An antibody Fv against a Clostridioides phage-related regulatory protein

The starting design was an antibody Fv that sat against a mostly helical face of a phage-related regulatory protein from Clostridioides, touching it with both VH and VL. Nothing here was measured: structures and binding effects alike are computational predictions.

Target sequence, possibly one domain of the protein: MTEDSTYKNPESIHEIIIRKLNSESGKNFKADLSITKALIDKRLKEGYSLEDFYKVIEAKVRRWRYTDMEIYIEPTILFGYEFESYLNEESSLSACNYGDMCYEDMY

Starting design: VH: EVKLVESGGDLVKPGGSLKLSCAASGFTFSSYVMSWVRQTPDKRLEWVATITGYSGIAYYPDSVKGRFTISRDNAKNTLYLQIDSLKSEDTAIYFCARGSGNIALGYWGQGTSVTVSS VL: DIVMTQSPATLSVTPGDRVSLSCRASQTDPSGLHWYQQKSHESPRLLIKFASKLESGIPSRFSGSGSGSDFTLSINSVEPEDVGVYYCQNLFLDTLTFGGGTKLEIK

This is the structural model for those sequences.
Amino acid sequence: MTEDSTYKNPESIHEIIIRKLNSESGKNFKADLSITKALIDKRLKEGYSLEDFYKVIEAKVRRWRYTDMEIYIEPTILFGYEFESYLNEESSLSACNYGDMCYEDMY
Amino acid sequence: EVKLVESGGDLVKPGGSLKLSCAASGFTFSSYVMSWVRQTPDKRLEWVATITGYSGIAYYPDSVKGRFTISRDNAKNTLYLQIDSLKSEDTAIYFCARGSGNIALGYWGQGTSVTVSS
Amino acid sequence: DIVMTQSPATLSVTPGDRVSLSCRASQTDPSGLHWYQQKSHESPRLLIKFASKLESGIPSRFSGSGSGSDFTLSINSVEPEDVGVYYCQNLFLDTLTFGGGTKLEIK
Repeated sequence: MTEDSTYKNPESIHEIIIRKLNSESGKNFKADLSITKALIDKRLKEGYSLEDFYKVIEAKVRRWRYTDMEIYIEPTILFGYEFESYLNEESSLSACNYGDMCYEDMY
Repeated sequence: EVKLVESGGDLVKPGGSLKLSCAASGFTFSSYVMSWVRQTPDKRLEWVATITGYSGIAYYPDSVKGRFTISRDNAKNTLYLQIDSLKSEDTAIYFCARGSGNIALGYWGQGTSVTVSS
Repeated sequence: DIVMTQSPATLSVTPGDRVSLSCRASQTDPSGLHWYQQKSHESPRLLIKFASKLESGIPSRFSGSGSGSDFTLSINSVEPEDVGVYYCQNLFLDTLTFGGGTKLEIK
């Protein structure tokens, strides 16, 4: 016998990720959009974890919220194949001696 | 300053193979997504390959999938494009480009010319 | 597959003219669109990213607008140095697609 609606099925990984993004950004993205699910699935298939998504979300929301880059806090930008670059931005300060990953580029 | 220098373009026959190189300097190469974009004689731009910096995950359009292989050697700061089973439609100038955010291509090399002629 | 349609194919102008170049995507893409300029015998140069953000070092006479599937590059007073071909570029599901280009020339 199936449980009633008060015993919810576990959230999908997509719902968990988008809830985190919404909570951090104050926005209301939908987890069931096909492009959002496809991008999350591609990153998961590439071997990234839930914690990697959290790290990207926290880093980019921290850097972009309340700036002119705030409109770019969205799934299609955060979860595209720059995802790995966003995930590893901690090295951006060391990269300033070698290129354009300085504070201005971190917007 | 960011600098990208392509090499290895040549005149080749259909069915042949060619390996292009792009020497990178002025940035931490392993931190960046890198791409190849070609310009055909009619001046159209066509993306042909992208590779991520740390994990080396590769992406291709269907038009070249199975014939083109992008790779990188992070120790040598060099990006590569292996082109197999060359066709006349592969005739183009091949540019190396570095991503700058959401796959906006902020830095481009000068290009290397590939001509496929019978 | 996304098709990027640019119009007009060729635009002949007098210096000082205000001009607009059109780019239409065959599908809606929330991540925005990028614009490139290519002068004769040069590599493409990034002008505008995310539809409206002017790249550092690009003259303020260039601007971009639009969202969804319809995008415009504007030059508010064309200068002779602006001669070249202008391309739009979109990202959808890790696929980069360029428009066919608009050639800007001086009468």

Residues are numbered sequentially along each chain, not by an antibody scheme. Target Tyr81, in a loop, lay among VH Val33, Thr50 and Tyr59 and VL Leu91, Asp94 and Leu96. CDR-L3 ran along the target helix bearing Ile35, Ala38, Leu39, Lys42 and Arg43, while CDR-H2 hydrogen-bonded to target Arg43, Glu46 and Glu84. In CDR-L2, VL Phe50 rested against target Tyr72 and Ile77, and VL Lys53 paired with target Asp68.

1. VH Y107F removed the hydroxyl from a CDR-H3 tyrosine that had no lasting contact with the target. Computed binding stayed about level, and the starting design remained the best design so far. The phenylalanine made no steady contact either, so the hydroxyl probably mattered little to the interface.

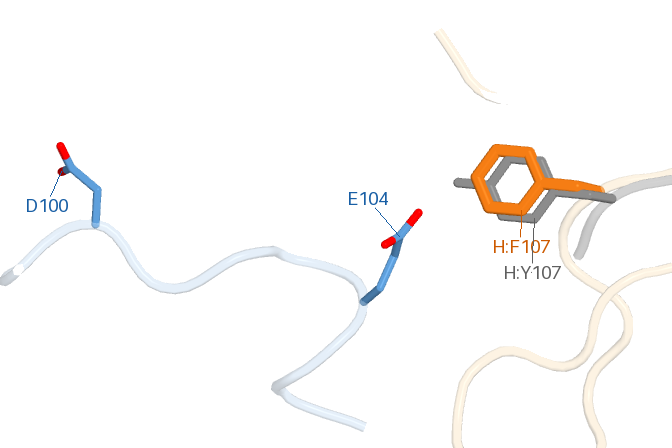
VH Y107F, with the old side chain in gray, the new one in orange, and target Asp100 and Glu104 in blue. The close-ups each come from a single predicted structure, whose polar contacts are dashed; the discussion ignores those that don't recur across predictions.

2. VL D94Y replaced the CDR-L3 aspartate that formed salt bridges with target Lys42 and Arg43, lay against target Tyr81 and hydrogen-bonded to its backbone, and sat near the like charge of target Glu46. The mutation was predicted to diminish binding sharply and was dropped. The Fv could no longer be placed with confidence. A bulky neutral ring presumably could not replace a compact carboxylate beside those basic residues.

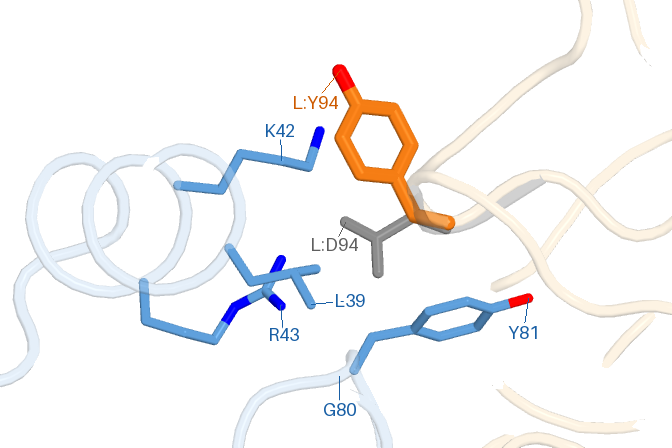
VL D94Y, overlaid on the earlier design's pose, with target Lys42, Arg43 and Tyr81.

3. VH F27K put a lysine in place of a CDR-H1 phenylalanine that did not steadily touch the target. The design was expected to bind about as well as before and was not kept. The lysine found no regular partner, which may explain why so different a side chain had so little effect.

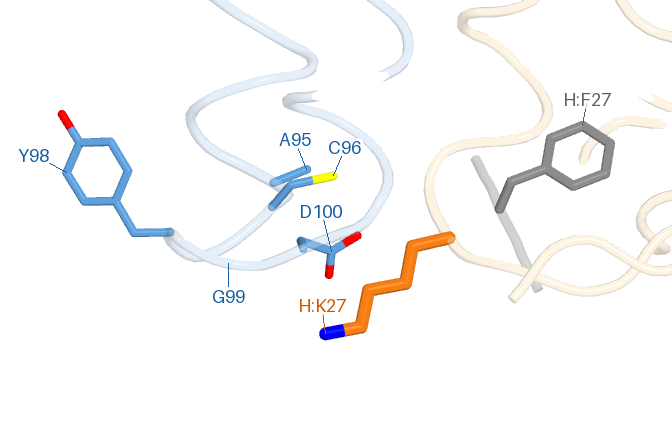
VH F27K, shown with target Cys96, Tyr98 and Asp100.

4. VL D94P exchanged the aspartate that engaged target Lys42, Arg43 and Tyr81 for proline. Computed binding went down steeply, leaving the starting design in place. No reliable pose emerged. Loss of the charge was a likely cause, and proline's constrained backbone may also have distorted CDR-L3.

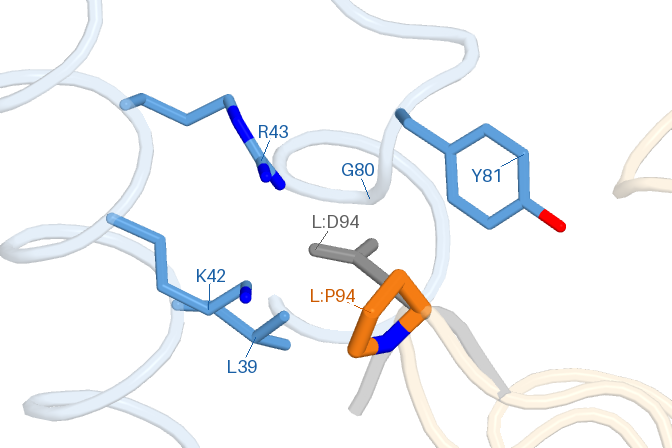
VL D94P, laid onto the earlier pose, with target Lys42, Arg43 and Tyr81.

5. This design combined VH Y59R, VL P30Q and VL K49P. VH Tyr59, in CDR-H2, had hydrogen-bonded to target Arg43 and Glu46 and leaned on target Glu46 and Tyr81. VL Pro30, in CDR-L1, had no stable contact, and the framework residue VL Lys49 only grazed target Tyr72. Predicted binding was essentially unchanged, and none of the mutations was carried forward. VH Arg59 made a salt bridge with target Glu46 but approached the positive target Arg43, while neither new VL residue engaged the target. Elsewhere, VH Ser35 gained a hydrogen bond to target Tyr81, and packing was lost between VH Val33 and target Glu82 and between VL Asp94 and target Tyr81. Gains and losses may have cancelled.

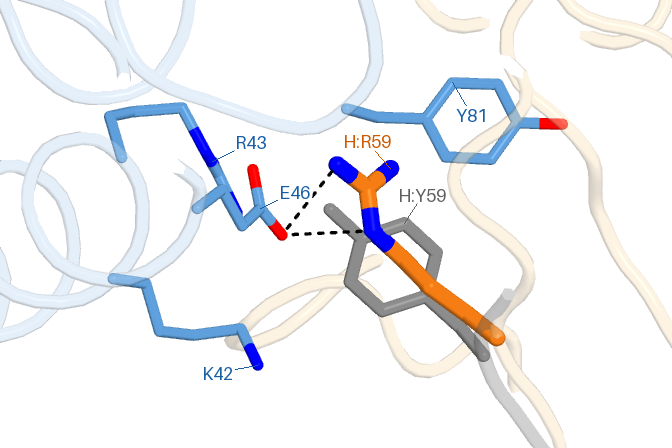
VH Y59R, with target Lys42, Arg43, Glu46 and Tyr81.

6. VH R98S shortened an arginine at the base of CDR-H3 that had no persistent target contact. By the model, this design was far less likely to bind, and it was discarded. Its placement was uncertain, and direct contacts do not explain the loss. An arginine here often supports the shape of CDR-H3, so the effect may have been indirect.

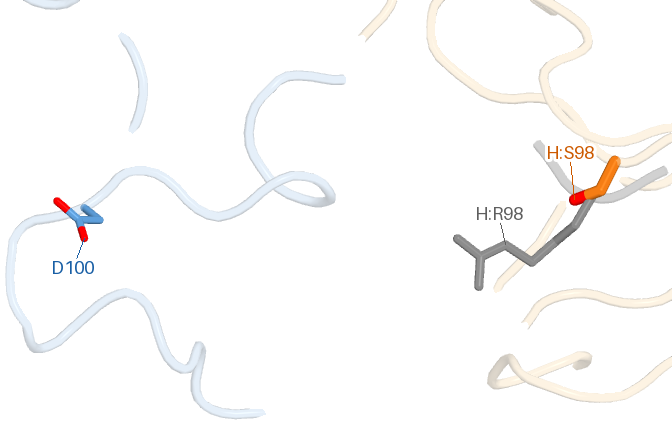
VH R98S, shown with target Asp100.

7. VH Y32E introduced an acid in CDR-H1, where the tyrosine had no steady partner on the target. The design was expected to be a weaker binder and was set aside. It gave no dependable pose. No lost contact accounts for this, though the ring may have braced neighbouring loops, or the charge may have suited this acidic target poorly.

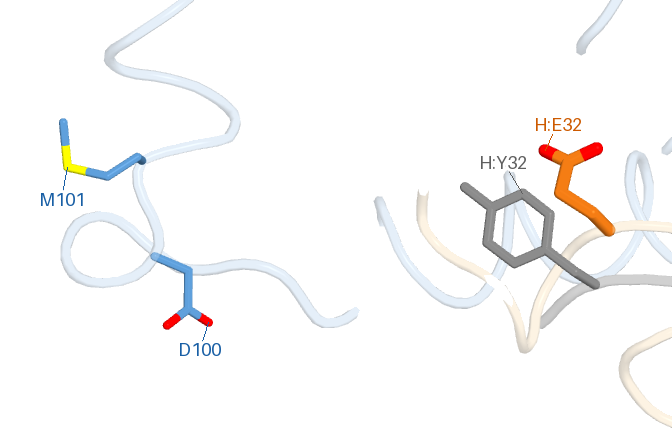
VH Y32E, shown with target Asp100 and Met101.

8. VH Y54W enlarged a CDR-H2 aromatic that rested on target Glu84 and Asn88 and made a backbone hydrogen bond to that glutamate. Computed binding hardly moved, so the tyrosine stayed. Tryptophan reproduced the same contacts, suggesting that the extra ring surface had nothing to add.

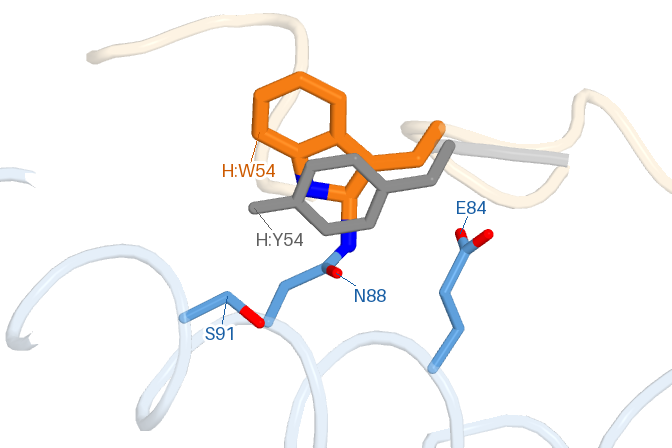
VH Y54W, with target Glu84, Asn88 and Ser91.

9. VL D94Q substituted a neutral amide for the aspartate paired with target Lys42 and Arg43. It was predicted to diminish binding greatly and was rejected. The complex could not be modelled confidently. Since glutamine can still hydrogen-bond, polarity alone appeared insufficient without aspartate's charge or short reach.

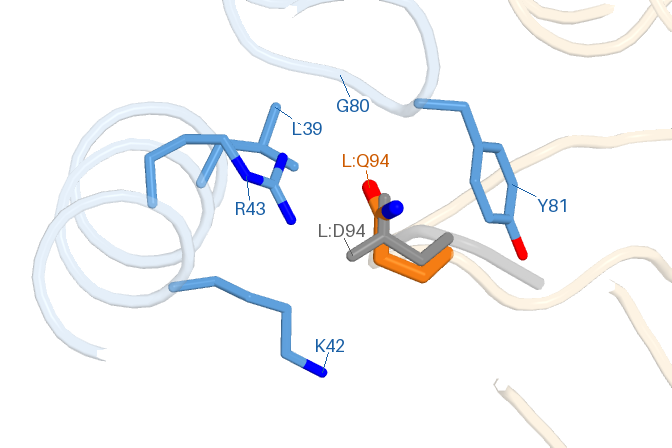
VL D94Q, with target Lys42, Arg43 and Tyr81.

10. VH Y54F, VH S100Y and VL D94E came together. VH Tyr54 had contacted target Glu84 and Asn88, VH Ser100 in CDR-H3 had brushed target Glu82, and VL Asp94 had held target Lys42, Arg43 and Tyr81. Computed binding went down, and the set was not kept. The pose was too uncertain to assign new contacts. Glutamate preserved the charge and may have carried it too far out, but either VH mutation could also have been responsible.

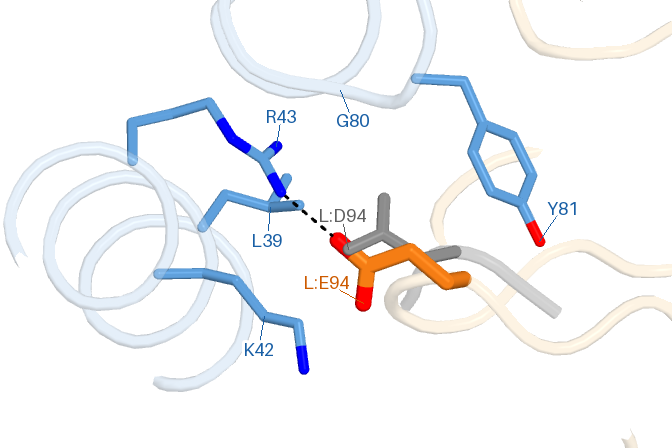
VL D94E, with target Lys42, Arg43 and Tyr81.

11. VH T50R placed an arginine where a small CDR-H2 threonine lay against target Tyr81. The design was expected to be a much weaker binder and went no further. No convincing arrangement of the complex was found. A long, charged side chain probably crowded the space that the target's ring occupied.

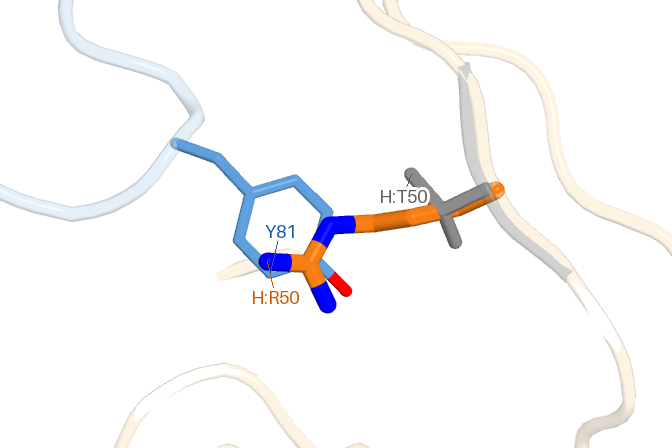
VH T50R, superimposed on the earlier pose, with target Tyr81.

12. VH I103L changed the branching of a CDR-H3 residue that only lightly touched target Tyr81 and Glu82. Computed binding went far down, and the leucine was not retained. The Fv had no well-defined position on the target. Such faint contacts hardly explain the size of the effect, though leucine's shape may have fitted badly in a confined part of the loop.

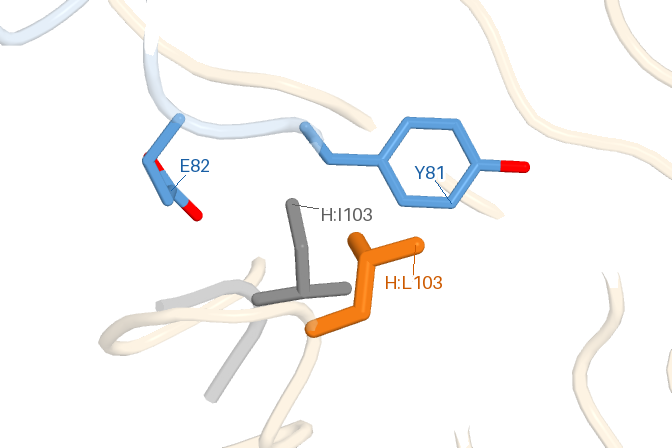
VH I103L, with target Tyr81 and Glu82.

13. VH Y59I put an aliphatic side chain in place of the tyrosine that contacted target Arg43, Glu46 and Tyr81. The model made this design much less likely to bind, and the starting design still stood. There was no trustworthy pose to inspect. Arginine had been tolerated here, albeit alongside other mutations, so the position may need a long side chain whose polar tip can reach target Glu46.

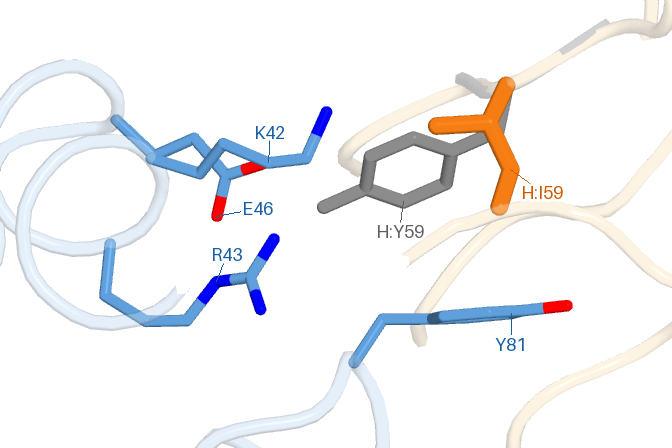
VH Y59I, overlaid on the earlier pose, with target Arg43, Glu46 and Tyr81.

14. VL L93Y replaced the CDR-L3 leucine nestled against target Ile35, Ala38 and Leu39. The mutation was predicted to diminish binding severely and was dropped. The binding mode became uncertain. Tyrosine was plausibly too large or too polar for this small hydrophobic patch on the helix.

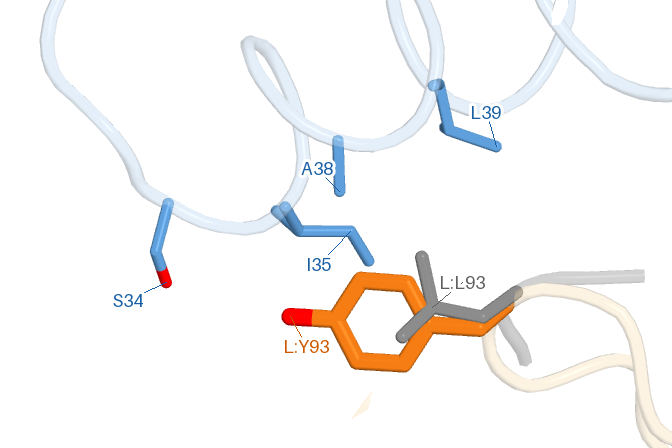
VL L93Y, laid onto the earlier pose, with target Ile35, Ala38 and Leu39.

15. VL T95I altered a CDR-L3 threonine that made no sustained contact with the target. Computed binding went up, and this became the best design so far. The isoleucine had no steady target contact either, so the gain has no direct explanation. It may have helped settle the loop that presents VL Leu93, Asp94 and Leu96.

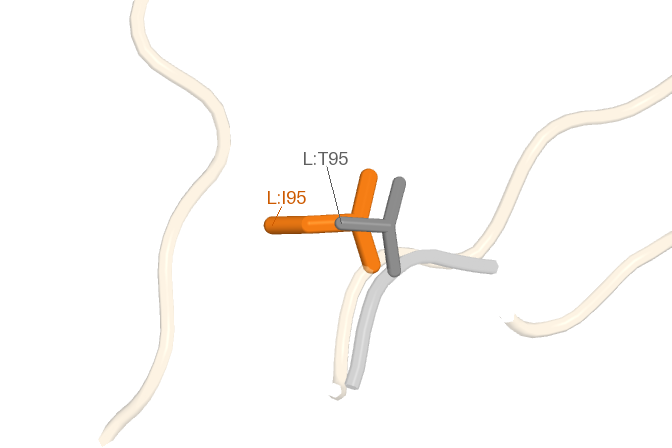
VL T95I, with no target residue close enough to be drawn.

16. VH I103G, made on top of VL T95I, removed a CDR-H3 side chain that in this background rested against target Glu82. The mutation was predicted to boost binding and was carried forward. The glycine only skimmed target Tyr81, but nearby VH Gly101 gained a backbone hydrogen bond to target Glu82. VH Tyr59 lost its hydrogen bond to target Arg43, and VL Lys53 and Leu93 lost packing against target Tyr72 and Ala38, respectively. Taken with the leucine result, this suggested a tight spot where less bulk or more flexibility let the main chain approach the target.

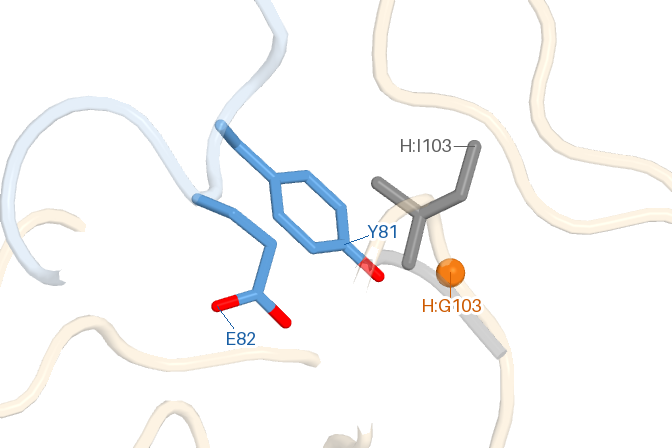
VH I103G, with target Tyr81 and Glu82.

17. VH G53P, Y54R and G101E were added together to the best design so far. VH Gly53 and Tyr54 had made backbone hydrogen bonds to target Glu84, with the tyrosine also lying against it, and VH Gly101 had made one to target Glu82. The design was expected to be a stronger binder, and all three mutations were kept. VH Pro53 traded its hydrogen bond for packing against target Glu84, while VH Arg54 retained only the backbone bond. VH Glu101 formed a salt bridge with target Lys60 and lay against target Trp64 and Tyr86, though near the like charge of target Glu89. New hydrogen bonds also joined VH Thr52 to target Glu84, and the backbones of VH Asn102 and Gly103 to target Tyr86 and Glu82, respectively. The wider CDR-H3 footprint was a plausible source of the gain, but no mutation was tested alone.

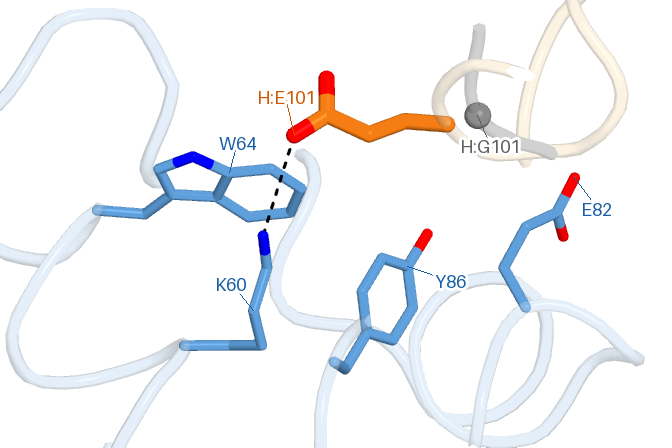
VH G101E, with target Lys60, Trp64, Glu82 and Tyr86.

The best design overall carried VH G53P, Y54R, G101E and I103G with VL T95I. It was predicted to be a much stronger binder than the starting design, and its interface was modelled with confidence.

Final design: VH: EVKLVESGGDLVKPGGSLKLSCAASGFTFSSYVMSWVRQTPDKRLEWVATITPRSGIAYYPDSVKGRFTISRDNAKNTLYLQIDSLKSEDTAIYFCARGSENGALGYWGQGTSVTVSS VL: DIVMTQSPATLSVTPGDRVSLSCRASQTDPSGLHWYQQKSHESPRLLIKFASKLESGIPSRFSGSGSGSDFTLSINSVEPEDVGVYYCQNLFLDILTFGGGTKLEIK

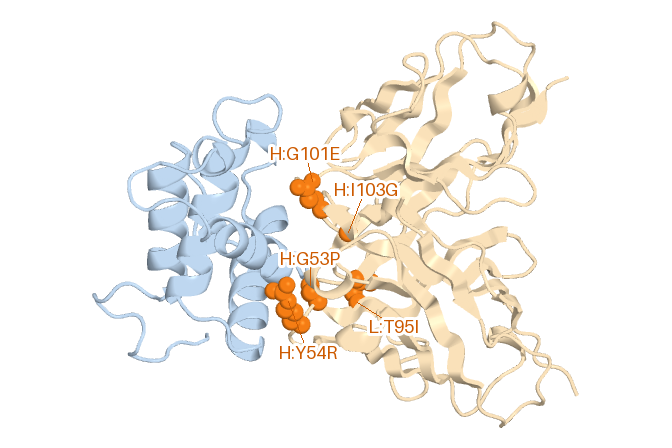
The whole final complex, with the target in pale blue, the binder in pale orange, and side chains that differ from the start as orange spheres.

Against this target, the predictions favor a binder that surrounds target Tyr81 without crowding it, using a small VH Thr50 together with VH Val33 and Tyr59 and VL Leu91 and Leu96. Along the neighbouring helix, they favor aspartate at VL 94 for target Lys42 and Arg43, leucine at VL 93 for the patch around target Leu39, and a long, polar-tipped residue at VH 59 for target Glu46. CDR-H2 held target Glu84 largely through backbone and small polar groups, and VH 54 accepted different side chains. In CDR-H3, the preferred arrangement has glycine at VH 103 and, on the evidence of a combined change only, glutamate at VH 101 facing target Lys60.

The predictions argue against removing the charge at VL 94, putting a large residue at VH 50 or VL 93, and using isoleucine at VH 59 or leucine at VH 103. They also favor keeping VH Arg98, VH Tyr32 and VL Ile95, which made no steady target contact but may shape the loops that do.